# Mutating a nanobody against Leptospira LA_2151

An aspartate in a surface loop is the most distinctive residue of this site, offering a charged side chain and backbone hydrogen bonds next to a helix that carries two aromatic rings. It belongs to LA_2151, an uncharacterized protein from Leptospira interrogans serogroup Icterohaemorrhagiae serovar Lai. Every structure and binding outcome here is predicted by a computer model, and none is measured.

Target sequence: MKAGVAPNGRPYQVLIAENSRFQAKQLAQILESEGYQVIGFAENGKELVKLYDEHRLVDLITLDLNLPVMDGYATFFEIKGKGVLPRIVIVSEENTPAVLKNLIDEGAMDYIPKPIKREKILEKVNAAIKKVPKV

Starting nanobody (VHH): EVQLVESGGGVVQPGGSLRLSCAASGFDIKYYLMSWVRQAPGKGPEWVSSIGSGRPLMLYADSVKGRFTISRDNSKNTLYLQMNSLRPEDTALYYCARDSPSAKRLRSKYSSQGTLVTVSS

This is the structural model for those sequences.
Amino acid sequence: MKAGVAPNGRPYQVLIAENSRFQAKQLAQILESEGYQVIGFAENGKELVKLYDEHRLVDLITLDLNLPVMDGYATFFEIKGKGVLPRIVIVSEENTPAVLKNLIDEGAMDYIPKPIKREKILEKVNAAIKKVPKV
Amino acid sequence: EVQLVESGGGVVQPGGSLRLSCAASGFDIKYYLMSWVRQAPGKGPEWVSSIGSGRPLMLYADSVKGRFTISRDNSKNTLYLQMNSLRPEDTALYYCARDSPSAKRLRSKYSSQGTLVTVSS
Repeated sequence: MKAGVAPNGRPYQVLIAENSRFQAKQLAQILESEGYQVIGFAENGKELVKLYDEHRLVDLITLDLNLPVMDGYATFFEIKGKGVLPRIVIVSEENTPAVLKNLIDEGAMDYIPKPIKREKILEKVNAAIKKVPKV
Repeated sequence: EVQLVESGGGVVQPGGSLRLSCAASGFDIKYYLMSWVRQAPGKGPEWVSSIGSGRPLMLYADSVKGRFTISRDNSKNTLYLQMNSLRPEDTALYYCARDSPSAKRLRSKYSSQGTLVTVSS
């Protein structure tokens, strides 16, 4: 059974927040190949907040830290402030230990470094979907 | 156009204080993680402090905890670093940056030129 499909046969739903349309499509294709259902794309932090308000039951969000209008750090805490925190996996070029640790301590599931690699994306996302969302 | 302009450097005796400012234009600092970075003579860049948006999340390098305080004034679109109990090893070029800081790679496009802080007797 593909990792992106729940035991009852339902595809896990994913939102992608990524400024680059090319990288967003690349990430979506990788996730869909494992049975995940990408239900929306946000090119900036404010768009993601709006999509999340429309899709509160989403199973997982991939969140780039380098977003225009409102960055991924600010976006994470805006979503966290709405109550139950969904599964969020951080995607970033930056490997800043203190910032990444803070996000993990505040409830992010994991972190994927850029450049996007299929094996690393699936390792981290498949692990995250098995965890219970934090409150 | 995104711009960051810092000020407030100078010469100070050990144990003294300085306040650095970083004025931003072209974006709202309240929507971004903002950072201070320093580079001592002959050394690589060292992350000093970051301030997050939405909540008062303030992060500090171990070397400055308890002595430095990061803050911002959103109405002036300005980032600050209050540096107390200064030591000779704090001597460095200090600059501010927008975005997630990396000690190995700073985003020079979104960073200021730097202001020199010299701590000496």

Numbering is sequential along each chain rather than by an antibody scheme, and all mutations are in the binder. The aspartate is target Asp71, which initially hydrogen bonds to the backbone of binder Tyr31 and Leu33. Binder Leu33, Leu57 and Leu59 cover a largely hydrophobic patch around target Tyr73, Phe77 and Val99, while binder Arg105 pairs with target Glu93 and Glu94. This design is the first running best.

## 1. Gly52→Leu

Gly52→Leu gives a large predicted loss. The glycine only grazes target Tyr73, and with leucine the model cannot place the binder reliably. The loop, in this sequence, may not accommodate the extra bulk.

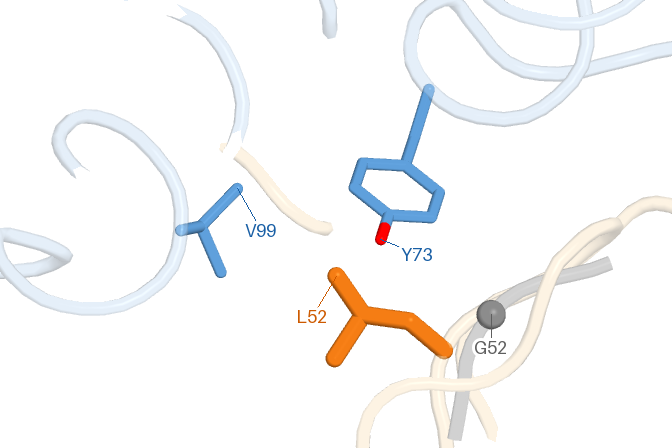
Gly52→Leu, with the old side chain in gray, the new one in orange, and target Tyr73 and Val99 in blue. Throughout, dashed lines are the polar contacts of just the one model drawn; the discussion ignores those that don't recur across predictions.

## 2. Gly54→Ala, Pro101→His, Ser102→Asn

Gly54→Ala, Pro101→His and Ser102→Asn leave predicted affinity about level. Proline's backbone bond to target Thr96 survives with histidine, which also bonds to target Asn66 and Asn95. The asparagine reaches the backbone of target Glu94, while the alanine finds no lasting partner. These added contacts bring no net advantage, and the starting design stays.

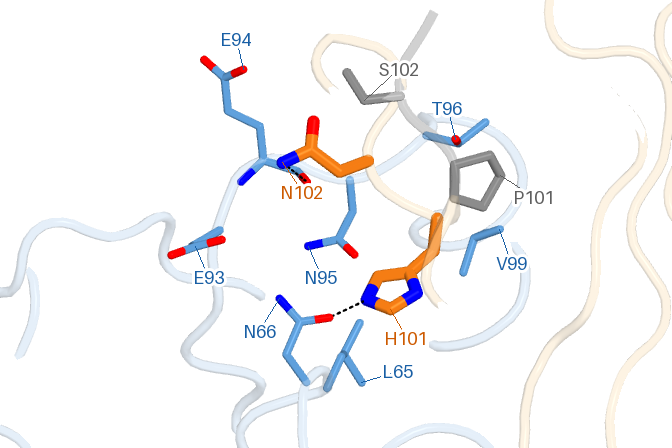
Pro101→His and Ser102→Asn near target Asn66, Glu94, Asn95 and Thr96.

## 3. Arg105→Tyr

With Arg105→Tyr, predicted affinity falls. Salt bridges to target Glu93 and Glu94 give way to a ring lying along target Glu94, Asn95 and Thr96, with a hydrogen bond to the last. In this pose, the acidic loop probably prefers a positive partner. The arginine stays.

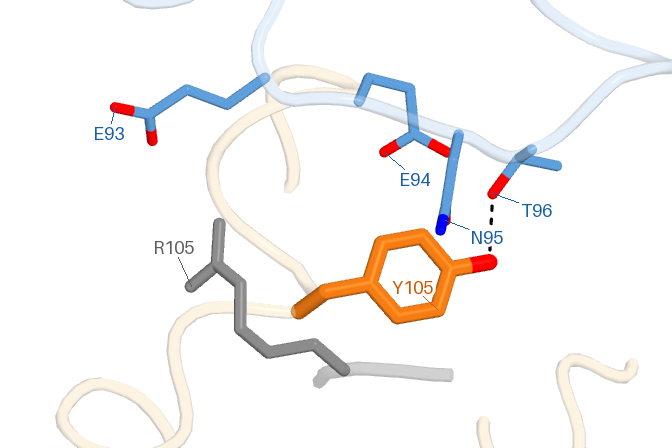
Arg105→Tyr beside target Glu93, Glu94, Asn95 and Thr96.

## 4. Leu33→Trp, Asp99→Ser, Ser100→His

The variant with Leu33→Trp, Asp99→Ser and Ser100→His comes out behind in the prediction and is dropped. Tryptophan repeats leucine's contacts, and histidine adds hydrogen bonds to target Asn66 and Glu94. However, binder Tyr31 loses its bond to target Lys46, and binder Tyr32 and Trp47 lose packing, suggesting that the larger residues displace their neighbours.

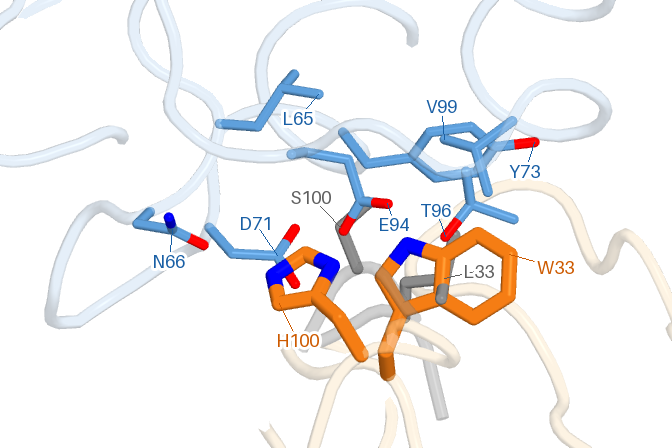
Ser100→His and Leu33→Trp with target Asn66, Asp71, Tyr73, Glu94 and Val99.

## 5. Pro101→His

Pro101→His alone yields a slight predicted gain and becomes the running best. In place of proline's backbone bond to target Thr96, histidine hydrogen bonds to target Asp71 and Glu94 and rests against target Leu65 and Asn66. Unlike proline, it can donate hydrogen bonds from both ring and backbone, which plausibly suits these acidic loops. Binder Ser102 also gains a bond to target Glu93.

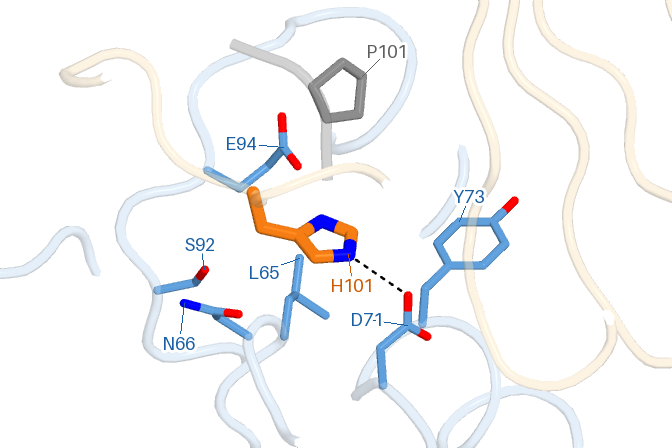
Pro101→His among target Leu65, Asn66, Asp71 and Glu94, with the old binder overlaid on the new pose.

## 6. Leu33→Thr, His101→Leu, Ala103→Glu

Leu33→Thr, His101→Leu and Ala103→Glu make the nanobody far less likely to bind, by the model, and none is kept. No dependable complex emerges. Possible causes include thinner cover over target Tyr73 and Val99, the loss of histidine's hydrogen bonds, and a negative charge near the target's glutamates.

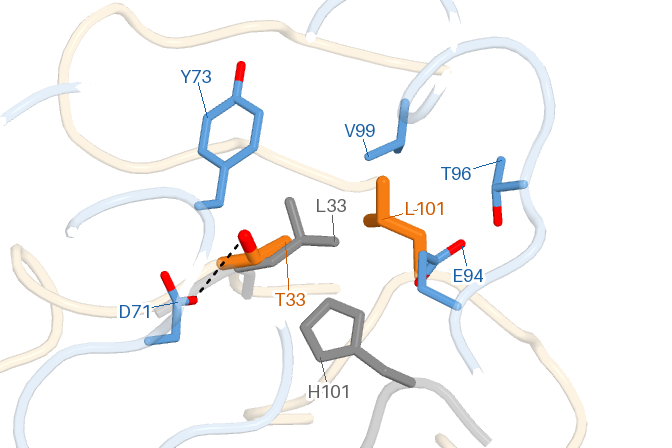
His101→Leu and Leu33→Thr near target Asp71, Tyr73, Glu94 and Val99, with the old binder overlaid on the new pose.

## 7. Leu33→Gln

Predicted affinity falls steeply with Leu33→Gln, so leucine stays. The model finds no convincing arrangement for this variant. Leucine lies against target Tyr73 and Val99, and a polar amide is probably a poor substitute while position 33 has that job.

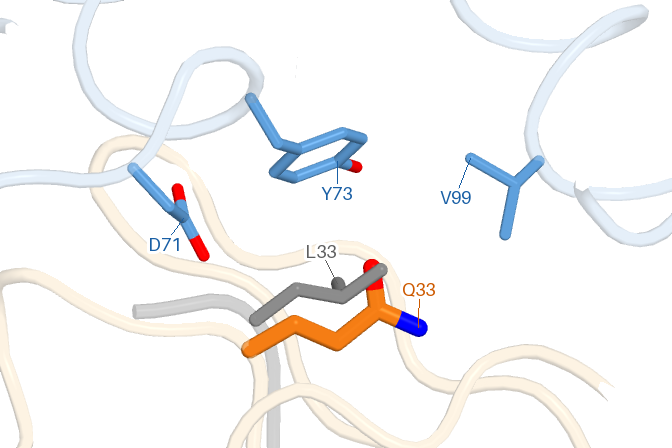
Leu33→Gln beside target Asp71, Tyr73 and Val99.

## 8. Leu33→Arg, His101→Leu, Ser102→Asn

Combining Leu33→Arg, His101→Leu and Ser102→Asn is expected to give a much weaker binder, and the running best holds. The pose is too uncertain to read. Giving up both leucine's hydrophobic packing and histidine's bonds to target Asp71 and Glu94 may be more than this interface can absorb.

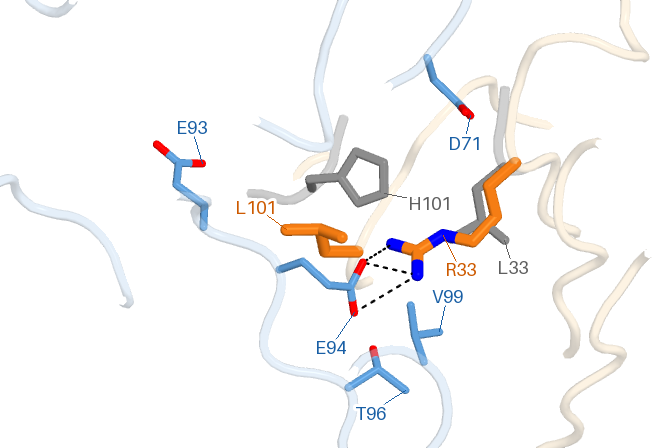
His101→Leu and Leu33→Arg near target Asp71, Glu94 and Val99, with the old binder overlaid on the new pose.

## 9. Gly52→Leu, Gly54→Ala, Ser102→Asn

With Gly52→Leu, Gly54→Ala and Ser102→Asn, predicted affinity rises, and all three enter the running best. Where the glycines offer little, leucine now covers target Tyr73 and Val99, taking over from binder Leu33, and alanine nestles against target Tyr73, Ala74 and Phe77. Binder Ser53 gains bonds to target Asp71 and Ala74, and binder Arg55 meets target Phe77, although the asparagine loses serine's bond to target Glu93.

This sequence differs from variant 2 only by Leu52, so the leucine appears to help here despite its heavy cost in variant 1. Its value seems to depend on the residues around it.

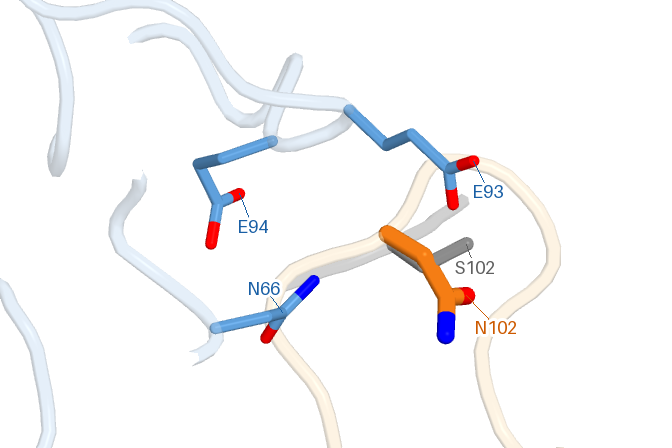
Ser102→Asn with target Asn66, Glu93 and Glu94.

## 10. Met58→Thr, Ala103→Arg, Arg105→Ser

Met58→Thr, Ala103→Arg and Arg105→Ser together come out ahead in the prediction and are carried forward. None of these positions makes a firm contact before or after, since Arg105 has already lost its salt bridges. Binder Asn102 gains a bond to target Glu93 while some other contacts lapse, so the contacts do not clearly explain the gain.

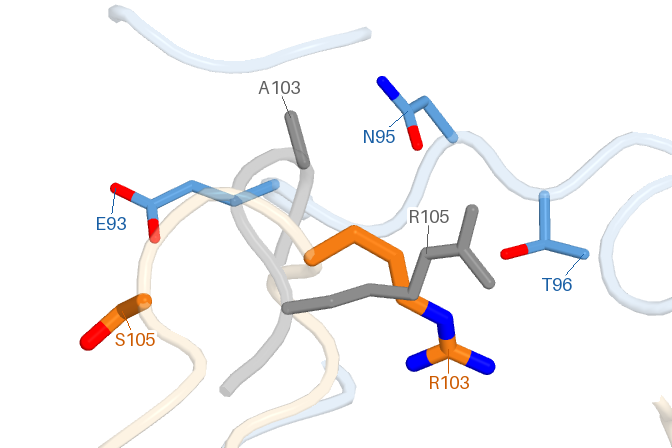
Ala103→Arg and Arg105→Ser near target Glu93, Asn95 and Thr96.

## 11. Tyr32→Asn, Ser53→Asp, His101→Lys

A large predicted loss follows Tyr32→Asn, Ser53→Asp and His101→Lys, which are discarded. The binder has no trustworthy placement. Both Ser53 and His101 of the running best hydrogen bond to target Asp71, and an aspartate at 53 could repel it, though the three effects cannot be separated.

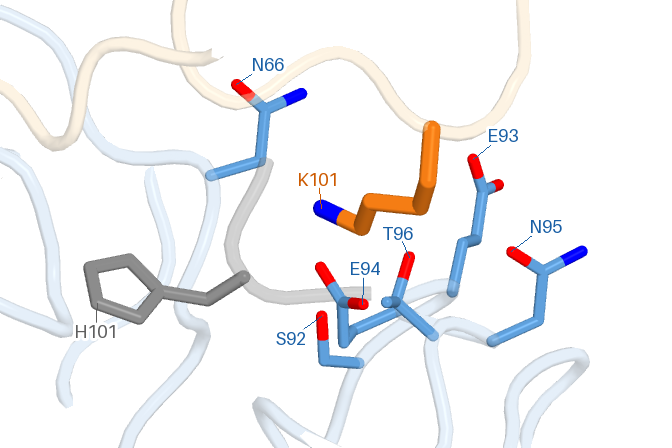
His101→Lys near target Asn66, Glu93 and Glu94, with the old binder overlaid on the new pose.

## 12. Tyr32→Phe, Arg55→Gly, Arg103→Glu

Tyr32→Phe, Arg55→Gly and Arg103→Glu put this variant far behind in the prediction, leaving the running best unchanged. Phenylalanine still touches target Val69 but lacks the hydroxyl that bonds to its backbone. Glycine gives up target Phe77, and binder His101 loses its bond to target Asp71. Removing two arginines and adding a glutamate may also be unfavorable beside an acidic site.

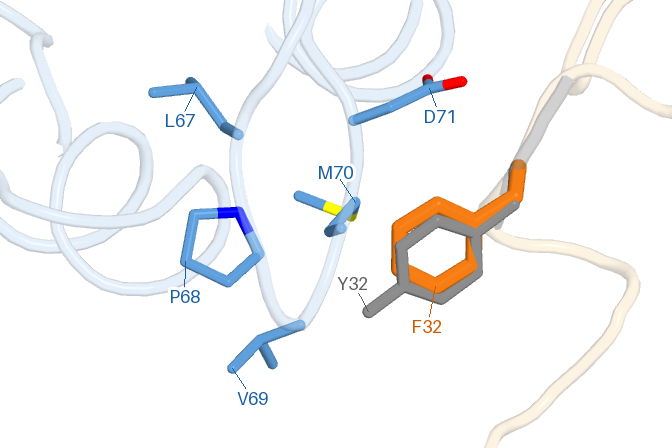
Tyr32→Phe along the target loop from Leu67 to Asp71.

## 13. Tyr32→Phe, Leu33→Arg, His101→Leu

With Tyr32→Phe, Leu33→Arg and His101→Leu, the nanobody is about as likely to bind as before, by the model, and the running best stands. Tyrosine's bond to target Val69 and histidine's hydrogen bonds disappear, but the arginine keeps the backbone bond to target Asp71 and adds a possibly compensating salt bridge to target Glu94. The same residues at 33 and 101 fare badly in variant 8, perhaps because that design lacks Leu52 to cover the hydrophobic patch.

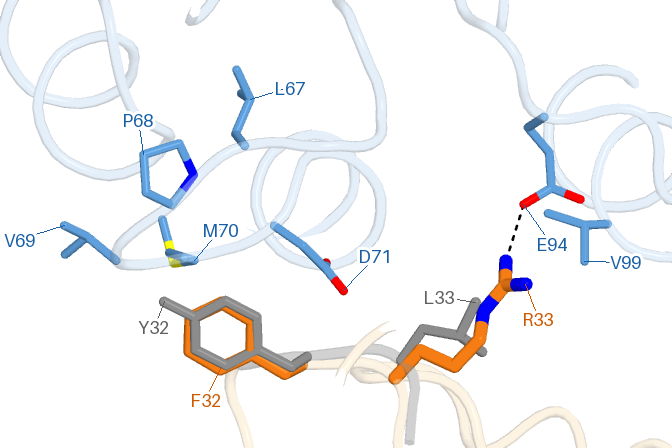
Tyr32→Phe and Leu33→Arg with target Pro68, Val69, Asp71 and Glu94.

## 14. Tyr31→Phe, Ala54→Phe, Arg103→Leu

Predicted affinity drops sharply with Tyr31→Phe, Ala54→Phe and Arg103→Leu, so they are set aside. The model settles on no credible complex. Binder Ala54 already sits against target Tyr73, Ala74 and Phe77, making crowding by a ring plausible, though the other mutations may contribute.

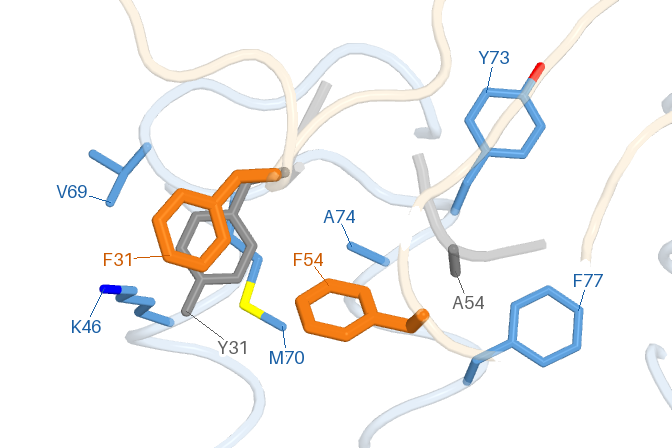
Tyr31→Phe and Ala54→Phe with target Lys46, Met70, Tyr73, Ala74 and Phe77.

## 15. Tyr32→Leu

Tyr32→Leu on its own is expected to make a weaker binder and is not adopted. Tyrosine lies against target Val69 and bonds to its backbone, whereas leucine only brushes that loop. In this setting, the shorter side chain apparently offers nothing in return.

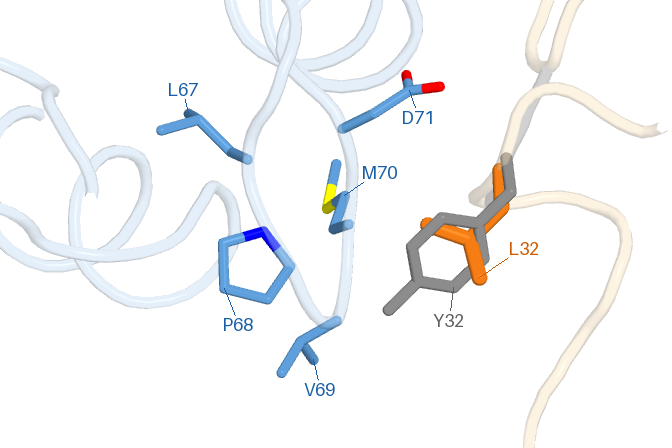
Tyr32→Leu beside target Leu67, Val69 and Asp71.

## 16. Leu33→Thr, Leu52→Ile, His101→Leu

Leu33→Thr, Leu52→Ile and His101→Leu produce a large predicted loss, and the running best remains. There is no reliable pose to inspect. Threonine and isoleucine branch close to the backbone and may fit poorly near target Asp71 and Tyr73. Leucine at 101 also comes without the arginine at 33 that may offset it in variant 13.

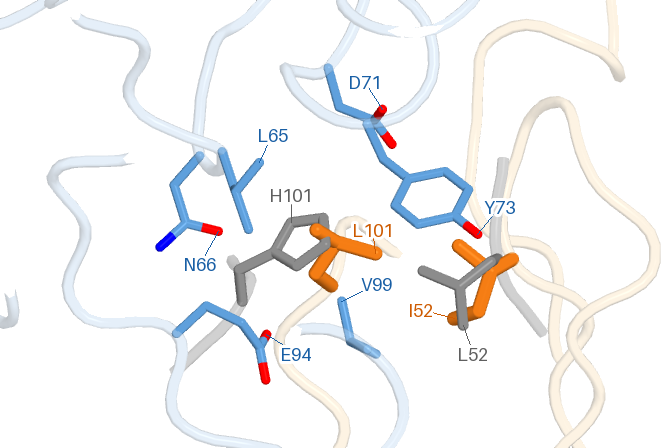
His101→Leu and Leu52→Ile with target Asp71, Tyr73, Glu94 and Val99.

## 17. Arg55→Gly, His101→Leu, Arg103→Ser

After Arg55→Gly, His101→Leu and Arg103→Ser, binding is much less likely, by the model, and the variant is dropped. Glycine scarcely reaches target Phe77, and leucine touches target Glu94 without histidine's hydrogen bonds. As in variant 12, binder Ala54 also slips off target Tyr73, hinting that Arg55 helps seat this binder loop.

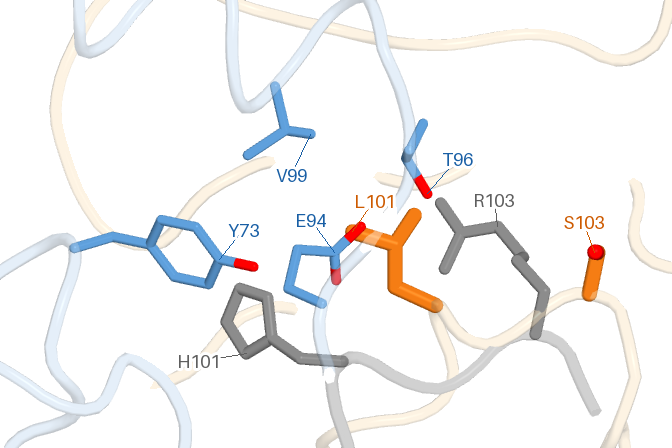
His101→Leu and Arg103→Ser near target Glu94, Thr96 and Val99, with the old binder overlaid on the new pose.

## 18. Tyr32→Leu, Leu33→Gln, Arg107→Leu

Tyr32→Leu, Leu33→Gln and Arg107→Leu bring a predicted gain, making this the running best. Position 32 trades target Val69 for packing against target Asp71, which binder His101 now leans on too. Glutamine preserves the backbone bond to that aspartate, and position 107 has no lasting contact either way.

Glutamine may be tolerated now, unlike in variant 7, because binder Leu52 covers the hydrophobic patch. Since Tyr32→Leu alone is a predicted loss, one or both companions must reverse it, but the contacts do not show how.

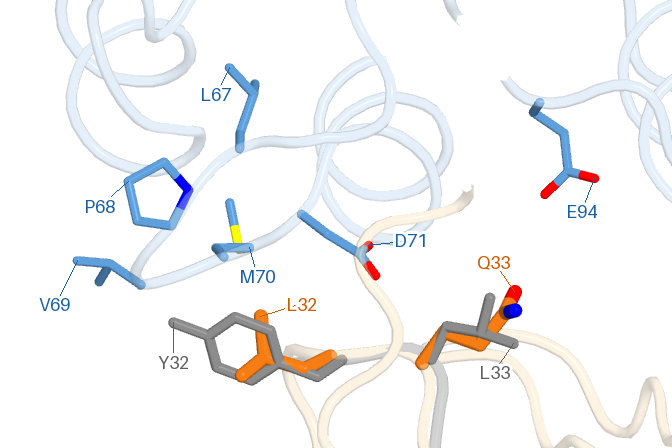
Tyr32→Leu and Leu33→Gln with target Val69, Asp71 and Glu94.

## The final design

Variant 18 is the best overall and is predicted to be a far stronger binder than the start, with a confidently modelled interface. It accumulates the mutations of variants 5, 9, 10 and 18.

Final sequence: EVQLVESGGGVVQPGGSLRLSCAASGFDIKYLQMSWVRQAPGKGPEWVSSILSARPLTLYADSVKGRFTISRDNSKNTLYLQMNSLRPEDTALYYCARDSHNRKSLLSKYSSQGTLVTVSS

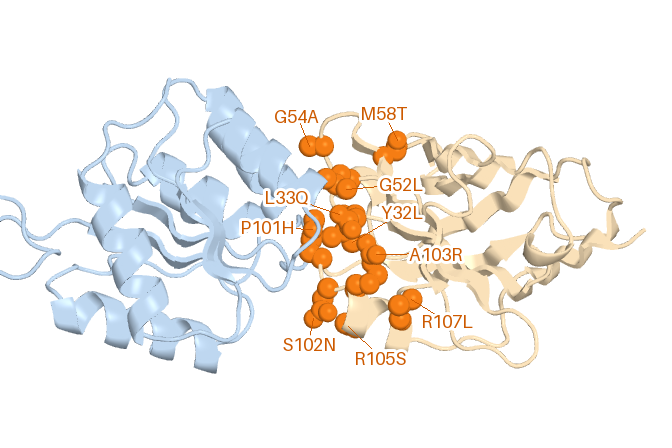
The whole final complex, with the target in pale blue, the binder in pale orange, and side chains that differ from the start as orange spheres.

## What this target wants from a binder

The predictions favor surrounding target Asp71 with hydrogen bonds, from the binder backbone at 31 and 33, a serine at 53 and a histidine at 101. That histidine also bonds to target Glu94, while binder Asn102 engages target Glu93 and binder Tyr31 rests on target Lys46 and Met70.

Over target Tyr73, Ala74, Phe77 and Val99, they favor leucine at binder position 52 together with a small alanine at 54. Arginine suits position 55, where it lies on target Phe77 and, in the final complex, forms a salt bridge with target Glu106. Position 33 appears to need leucine until this patch is otherwise covered, after which glutamine or arginine can be accommodated.

The predictions disfavor combinations that add acidic residues at 53 or 103, put a ring at 54, cut position 55 to glycine, or remove the hydrogen bonds at 101 without a replacement. They also caution against judging a mutation only once, since Leu32, Gln33 and Leu52 each give a predicted loss when tried alone, yet all belong to the design expected to bind best.